# Editing a nanobody against an alphaproteobacterial metal-binding protein

The target is a metal-binding protein from Alphaproteobacteria, possibly a single domain of it.

Target sequence: MAAPGVTVFVCVSCRDGGDADMRPGALLLEALRARLTERKLDIAVEPVECLAVCKRPATVAFAGDGKWTYVIGDLDGGVHVDELIDSAQSFAATDNGIVAWKDRPACFKKGVVSRTPPLR

Starting nanobody, numbered sequentially along the chain: EVQLVESGGGLVQAGGSLRLSCAASGRTSSIFPMGWFRQAPGKERTFVARILVTVGSTYYADSVKGRFTISRDNAKNTVYLQMNSLKPEDTAIYYCAALAKDSSGRWKTYWGQGTQVTVSS

Here is the predicted structure of the unmutated complex.
Amino acid sequence: MAAPGVTVFVCVSCRDGGDADMRPGALLLEALRARLTERKLDIAVEPVECLAVCKRPATVAFAGDGKWTYVIGDLDGGVHVDELIDSAQSFAATDNGIVAWKDRPACFKKGVVSRTPPLR
Amino acid sequence: EVQLVESGGGLVQAGGSLRLSCAASGRTSSIFPMGWFRQAPGKERTFVARILVTVGSTYYADSVKGRFTISRDNAKNTVYLQMNSLKPEDTAIYYCAALAKDSSGRWKTYWGQGTQVTVSS
């Protein structure tokens, strides 16, 4: 089986107000999975305890073998789900994870916290 | 800057049904989940159900699964709680809640005023 072109890691632990059962990252993960099923897309999405960006929830990371890793914050599951999926597809289609600026939706522009080179 | 208004509460006999409504107004485009909590006399407010308004995904407290159904009408910015097979222990004030970012970009829970549900035996 081939490795996925992208894995989207979603930080599920960060709080930003409200009751304990309404954490923005956990809700984003649920919304992503529901929307991927609805769109019949096979993108790997996995929870992660922390991406160390707890002041800018919700936060995800895009990762793939041989690709630059991007961390994106300030995500809103009520607004950004389709843009985030489109960004993940664009990332997956690259060899090195670098998506041209013109091909990035808004969530994949100012919200980028960091990018890290691949190990190889 | 999100306002929530509940309606549909009342008195009903055990085994009966009620439908609660929660209409959202103000800055509604940023609302992500909406849901219901309830507070019985002398007890803490507890979770009942919520819906992710953008994708329709639902989640229920164990005590209401199979009896309560949450749904949405996004054109009216309204969620509903259909409560069937009501029991006296369902008696509580029911509060609508929504999670959205405020004007500073921080997540905030917005609450309605509450609507009383009383289930008689």
């Amino acid at each position: 089986m081939a490795a996925p072109g992208v894995t989207v890691f979603v930080c599920v632990s960060c709080r930003d107000g409200g009751d304990a059962d309404m954490r923005p990252g956990a809700l984003l993960l649920e919304a992503l999975r529901a929307r991927l099923t609805e769109r019949k897309l096979d993108i790997a999405v996995e929870p992660v305890e922390c991406l160390a960006v707890c002041k800018r929830p919700a936060t995800v990371a895009f990762a793939g073998d041989g690709k630059w890793t991007y961390v994106i914050g300030d995500l809103d599951g009520g607004v950004h789900v389709d843009e985030l999926i489109d960004s993940a597809q664009s990332f997956a289609a690259t060899d090195n994870g670098i998506v041209a600026w013109k091909d990035r939706p808004a969530c994949f522009k100012k919200g980028v916290v960091s990018r890290t080179p691949p190990l190889r | 800057e999100v306002q929530l208004v509940e309606s549909g509460g009342g008195l009903v006999q055990a085994g009966g049904s009620l439908r609660l409504s929660c209409a959202a107004s103000g800055r509604t485009s940023s609302i992500f989940p909406m849901g219901w909590f309830r507070q019985a006399p002398g007890k803490e407010r507890t979770f009942v159900a919520r819906i992710l308004v953008t994708v329709g995904s639902t989640y229920y407290a164990d005590s209401v699964k199979g009896r309560f159904t949450i749904s949405r009408d996004n054109a009216k910015n309204t969620v509903y709680l259909q409560m069937n097979s009501l029991k006296p222990e369902d008696t509580a004030i029911y509060y609508c809640a929504a999670l959205a970012k405020d004007s500073s970009g921080r997540w905030k829970t917005y609450w309605g005023q509450g609507t009383q549900v009383t289930v008689s035996s």

Every structure and outcome described here is a computational prediction, and none is a measurement.

## Trial 1: Leu52Pro and Thr58Leu

What happens when Leu52Pro and Thr58Leu are made together in the binder's CDR2? Leu52 rests against the target's Leu27, Glu30 and Ala31, while Thr58 only grazes Glu30.

Result: The variant is far inferior to the starting design by the score, and no reliable complex emerges. Proline may distort the backbone and remove nonpolar contact with the target helix, though either edit could be responsible.

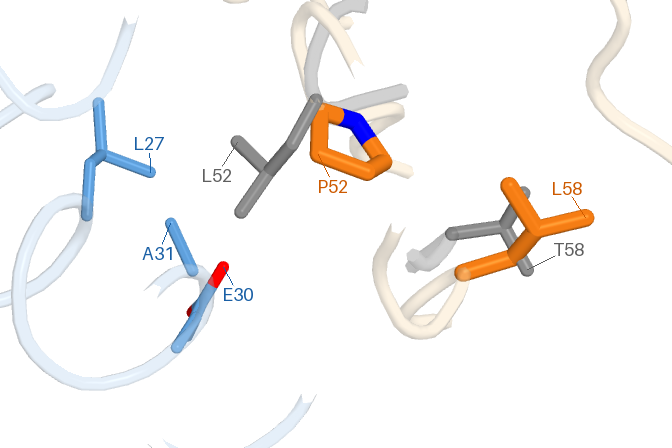
Leu52Pro and Thr58Leu near the target's Leu27, Glu30 and Ala31, with old side chains gray, new ones orange and target residues blue. These views use one predicted model apiece and draw its polar contacts as dashes; a bond that most other predictions lack is treated as absent in the text.

## Trial 2: Ser57Glu and Gly105Asp

How do Ser57Glu in CDR2 and Gly105Asp in CDR3 fare? The binder's Ser57 hydrogen-bonds to the target's Glu30, and Gly105 has no consistent partner.

Result: Predicted affinity falls sharply, and the binder's placement becomes uncertain. Glu57 would put a negative charge beside the target's Glu30, so repulsion is plausible, but Asp105 may contribute too.

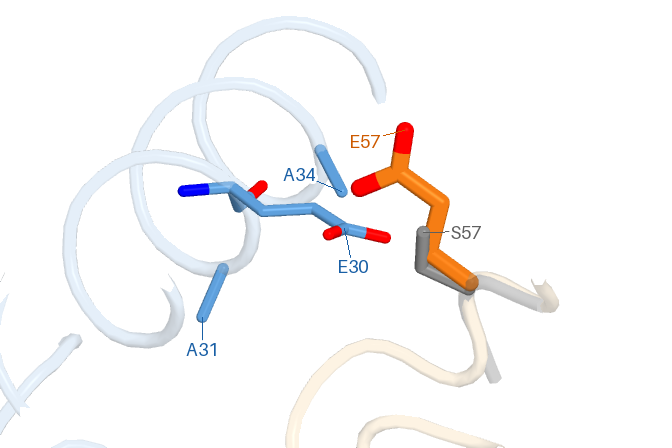
Ser57Glu, laid onto the earlier design's pose, with the target's Glu30, Ala31 and Ala34.

## Trial 3: Ser30Arg and Leu52Ile

What comes of combining Ser30Arg in CDR1 with Leu52Ile in CDR2? The binder's Ser30 brushes the target's Asp76, and Leu52 lies against target residues Leu27, Glu30 and Ala31.

Result: This variant is expected to be a stronger binder and becomes the running best, carrying both edits forward. Arg30 forms a salt bridge with the target's Asp76 and touches Val79, while the binder's Lys101 also gains contact with Asp76. Ile52 keeps leucine's partners. The new charge pair is a likely reason, although this trial cannot separate the edits.

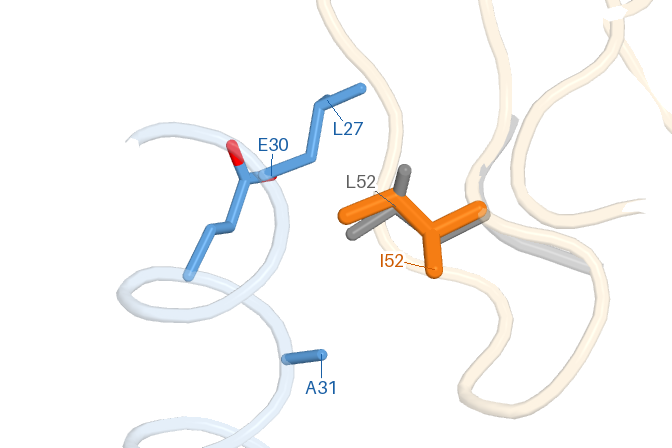
Leu52Ile beside the target's Leu27, Glu30 and Ala31.

## Trial 4: Arg50Phe

What does Arg50Phe do in CDR2? The binder's Arg50 forms a salt bridge with the target's Glu30 and leans against Leu27.

Result: The edit is predicted to be very harmful, leaving no dependable binding arrangement. Phenylalanine offers nonpolar surface but cannot pair with a carboxylate, so the loss of the salt bridge probably matters.

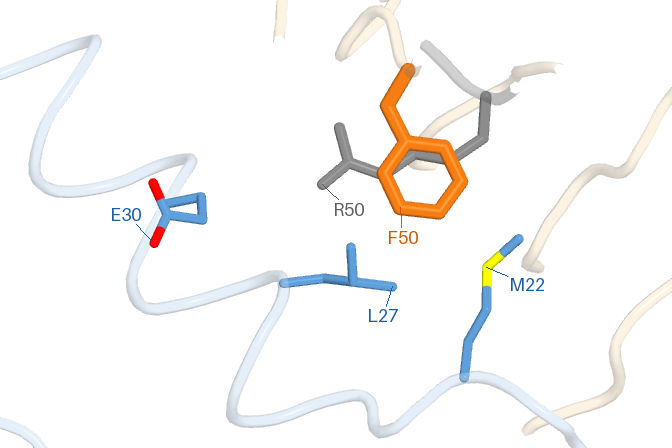
Arg50Phe with the target's Met22, Leu27 and Glu30.

## Trial 5: Ser57Asn and Leu99Ile

How does the binder respond to Ser57Asn in CDR2 with Leu99Ile in CDR3? Ser57 hydrogen-bonds to the target's Glu30, and Leu99 sits against the target's Met22 and Pro24.

Result: A much weaker binder is expected, and the prediction settles on no clear complex. Both edits look mild, but asparagine is larger than serine, and isoleucine branches closer to the backbone than leucine. Either could spoil a close fit.

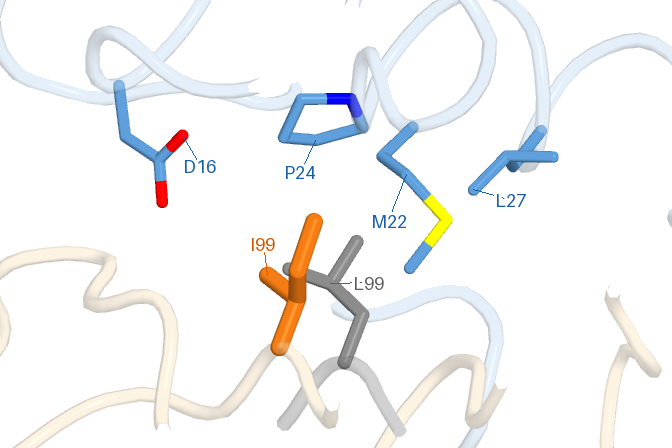
Leu99Ile with the target's Asp16, Met22, Pro24 and Leu27.

## Trial 6: Trp107Arg

What follows from Trp107Arg in CDR3? The binder's Trp107 contacts the target's Asp16, Pro24, Pro57 and Asp76, and hydrogen-bonds to the backbone of that Pro57.

Result: Predicted affinity falls steeply, and the binder cannot be placed reliably. Arginine might seem suited to the nearby aspartates, but the site apparently needs tryptophan's broad, rigid ring, which combines packing with a hydrogen-bond donor.

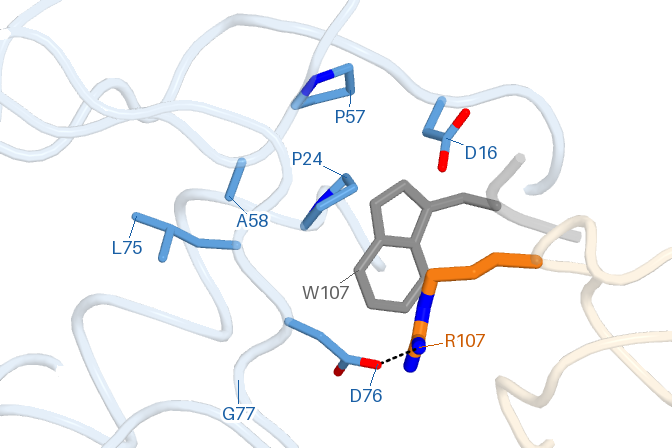
Trp107Arg among the target's Asp16, Pro24, Pro57, Ala58, Leu75, Asp76 and Gly77.

## Trial 7: Ile31Leu and Thr109Asn

What is the effect of Ile31Leu in CDR1 with Thr109Asn in CDR3? The binder's Ile31 skims the target's Gly78, and Thr109 lightly meets the target's Gly18 and Asp19.

Result: The pair is inferior to the running best by the score and is dropped. Leu31 remains marginal, while Asn109 gains a hydrogen bond to the backbone of the target's Gly17. These contacts do not explain the decline.

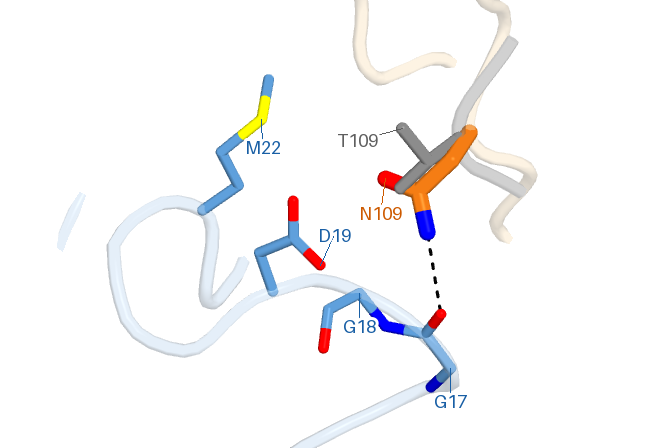
Thr109Asn near the target's Gly17, Gly18, Asp19 and Met22.

## Trial 8: Pro33Ala

How does Pro33Ala in CDR1 change things? The binder's Pro33 nestles against the target's Met22 and Leu27.

Result: The edit is predicted to be helpful and joins the running best. Ala33 makes only faint contact with those residues, but the binder's Arg50 now reaches Met22. A smaller side chain, or a backbone freed from proline's ring, may let neighbors settle more closely.

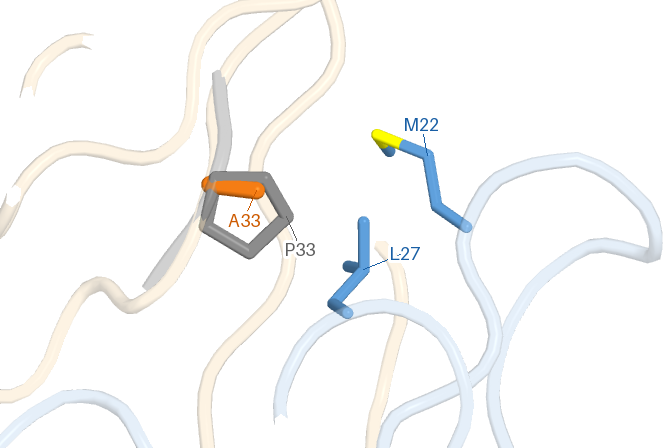
Pro33Ala next to the target's Met22 and Leu27.

## Trial 9: Arg30Thr

What happens with Arg30Thr in CDR1? The binder's Arg30 pairs with the target's Asp76 and touches Val79.

Result: Predicted affinity falls, so arginine stays. Thr30 has no lasting target contact. The binder's Lys101 takes up a salt bridge with Asp76 but loses its hydrogen bond to the target's Asp74 backbone. The binder's Phe32 and Trp107 also lose contact with the target's Pro24 and Gly17, respectively. This single edit suggests that arginine's reach and charge contributed in trial 3.

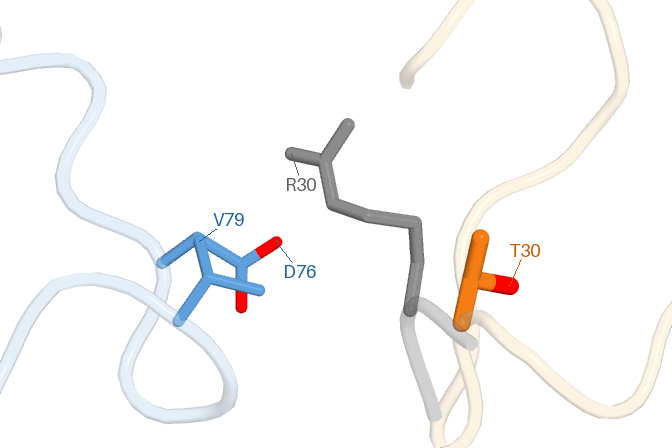
Arg30Thr with the target's Asp76 and Val79.

## Trial 10: Thr54Lys

What does Thr54Lys bring to CDR2? The binder's Thr54 lies against the target's Gly78.

Result: The edit is predicted to be harmless but offers no gain, and it is not kept. Lys54 touches the same glycine and forms no salt bridge, which suggests there is room for a long side chain but little use for its charge.

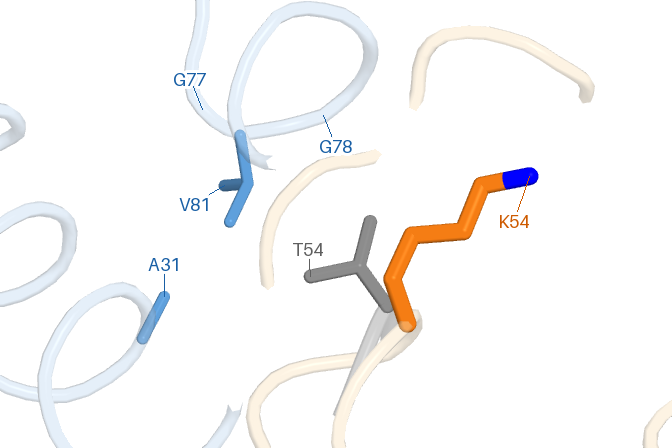
Thr54Lys near the target's Ala31, Gly77, Gly78 and Val81.

## Trial 11: Arg106Ser

How does Arg106Ser in CDR3 compare with the running best? The binder's Arg106 makes only glancing contact with the target's Asp16.

Result: The two are about level by the score, and Arg106 remains. Ser106 has no regular partner on the target. Merely lying near an aspartate seems to give this arginine little value.

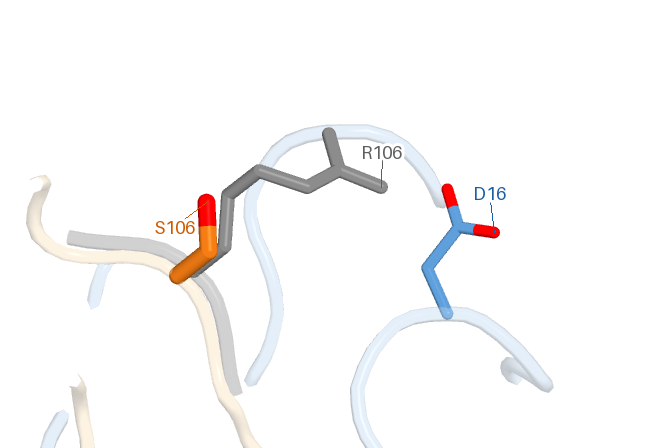
Arg106Ser near the target's Asp16.

## Trial 12: Ile52Tyr

What comes of Ile52Tyr in CDR2? The binder's Ile52 rests on the target's Leu27 and Glu30.

Result: The variant is expected to be a weaker binder and is set aside. Tyr52 keeps those contacts, reaches the target's Ala31, and hydrogen-bonds to Glu30 and the Leu27 backbone. Elsewhere, the binder's Phe37, Thr54 and Val55 gain contacts, but Phe32, Phe37 and Phe47 lose the target's Pro24, Asp19 and Asp21, respectively. The bulky ring may shift the binder enough to outweigh its new hydrogen bonds.

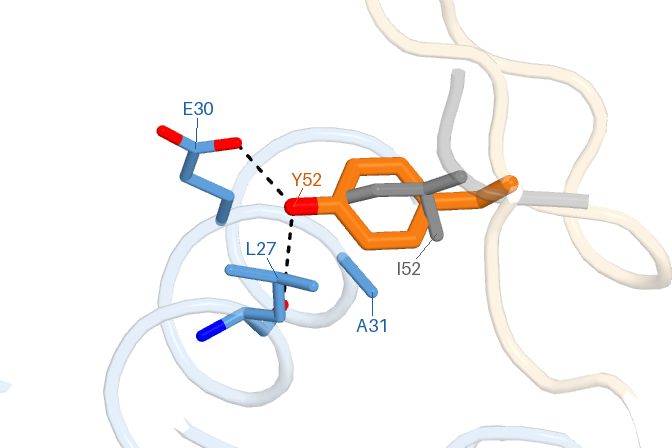
Ile52Tyr against the target's Leu27, Glu30 and Ala31.

## Trial 13: Arg50Ser

How does Arg50Ser fare in CDR2? The binder's Arg50 now touches the target's Met22 and Leu27 as well as pairing with Glu30.

Result: By the score this variant is greatly inferior, and it yields no trustworthy complex. A small polar residue thus fares as poorly as the aromatic one in trial 4. Both lack arginine's positive charge and long reach, which supports a central role for the salt bridge.

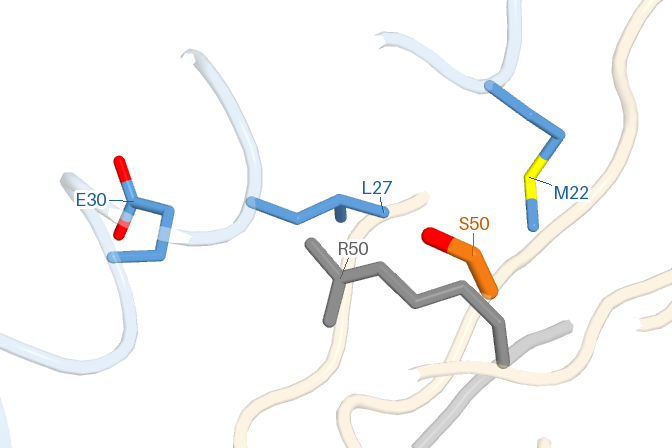
Arg50Ser with the target's Met22, Leu27 and Glu30.

## Trial 14: Thr54Val

What is the effect of Thr54Val, which swaps a hydroxyl for a methyl group in CDR2? The binder's Thr54 contacts the target's Gly78.

Result: The variant is superior by the score and becomes the running best. Val54 gives up the Gly78 contact, and its backbone hydrogen-bonds to the target's Arg35. The binder's Ser57 loses its hydrogen bond to the target's Glu30. Since the new bond uses the backbone, the nonpolar side chain may help indirectly, by changing how the loop sits.

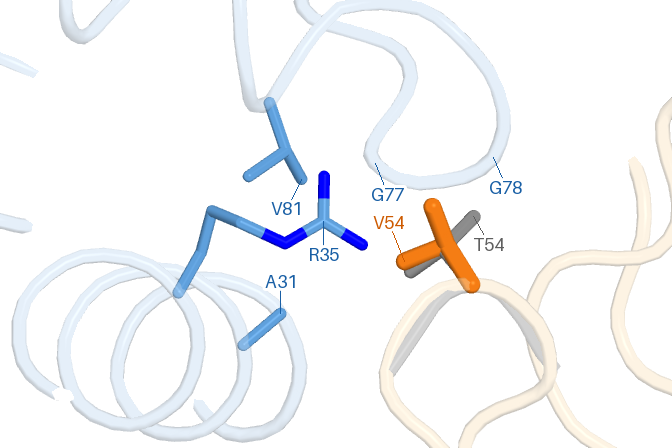
Thr54Val with the target's Ala31, Arg35, Gly77, Gly78 and Val81.

## Trial 15: Val54Phe

What does Val54Phe do at the same position? The backbone of the binder's Val54 hydrogen-bonds to the target's Arg35.

Result: Predicted affinity holds roughly steady, and valine is retained. Phe54 lies against the target's Arg35, Val81 and Asp82, perhaps making up for the backbone bond it lacks. With threonine and lysine both behind valine, this position appears to favor nonpolar character over any particular size.

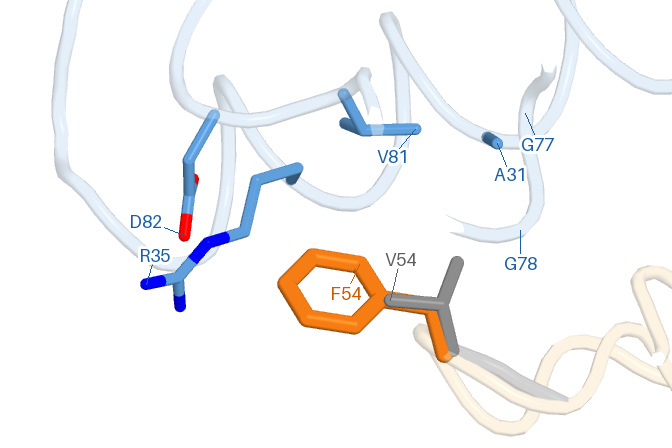
Val54Phe with the target's Ala31, Arg35, Gly77, Gly78, Val81 and Asp82.

## Trial 16: Ala97Phe

How does Ala97Phe in CDR3 affect the design? The binder's Ala97 scarcely reaches the target's Met22.

Result: The edit is predicted to be neutral and is not adopted. Phe97 makes fuller contact with Met22, the binder's Ser57 regains its hydrogen bond to the target's Glu30, and Trp107 exchanges the target's Gly17 for Asp16. The binder's Phe47 and Leu99, however, lose the target's Asp21 and Pro24, respectively. Gains and losses may simply cancel.

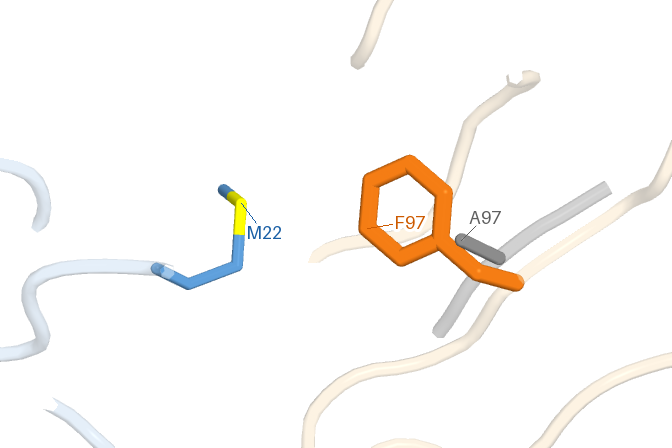
Ala97Phe beside the target's Met22.

## The best design

The best design comes from trial 14 and carries Ser30Arg, Pro33Ala, Leu52Ile and Thr54Val. It is far superior to the start by the score, and its interface is predicted with confidence.

Final sequence: EVQLVESGGGLVQAGGSLRLSCAASGRTSRIFAMGWFRQAPGKERTFVARIIVVVGSTYYADSVKGRFTISRDNAKNTVYLQMNSLKPEDTAIYYCAALAKDSSGRWKTYWGQGTQVTVSS

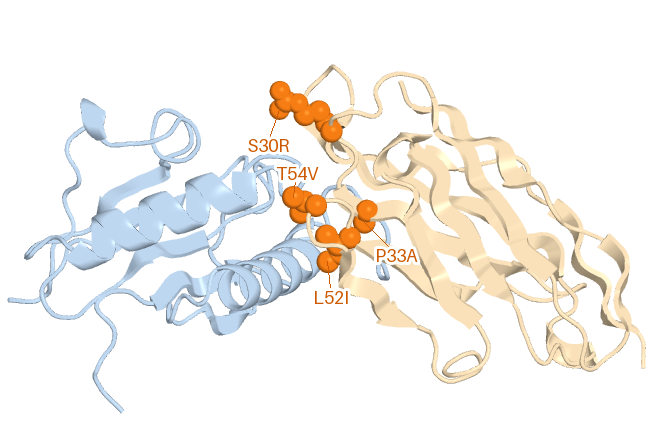
The whole final complex, with the target pale blue, the binder pale orange and the side chains that differ from the start as orange spheres.

## What this target wants from a binder

The predictions most strongly favor keeping the binder's Arg50, paired with the target's Glu30, and Trp107, which lies against the target's Pro24, Pro57 and Asp76 and hydrogen-bonds to the Pro57 backbone. Every replacement tried at these positions brings a large predicted loss.

Around them, the models favor nonpolar contact with the target's Met22, Pro24 and the helix bearing Leu27. The binder's Phe32, Phe37, Ile52, Val55 and Leu99 supply it, although only position 52 among them is tested alone. Binder position 52 suits a medium aliphatic side chain, 33 does better with alanine than proline, and 54 suits valine or phenylalanine. Near the target's Asp76, the binder's Lys101 bonds to the Asp74 backbone, and arginine is favored at binder position 30, even though the final model shows only its Val79 contact and not the salt bridge.

The predictions argue against tyrosine at binder position 52 and, less certainly because they appear only in paired edits, against proline at 52, glutamate or asparagine at 57, and isoleucine at 99. Extra bulk at 97 and changes of charge at 54 or 106 bring no predicted gain. New contacts appear to pay only when the rest of the interface holds together.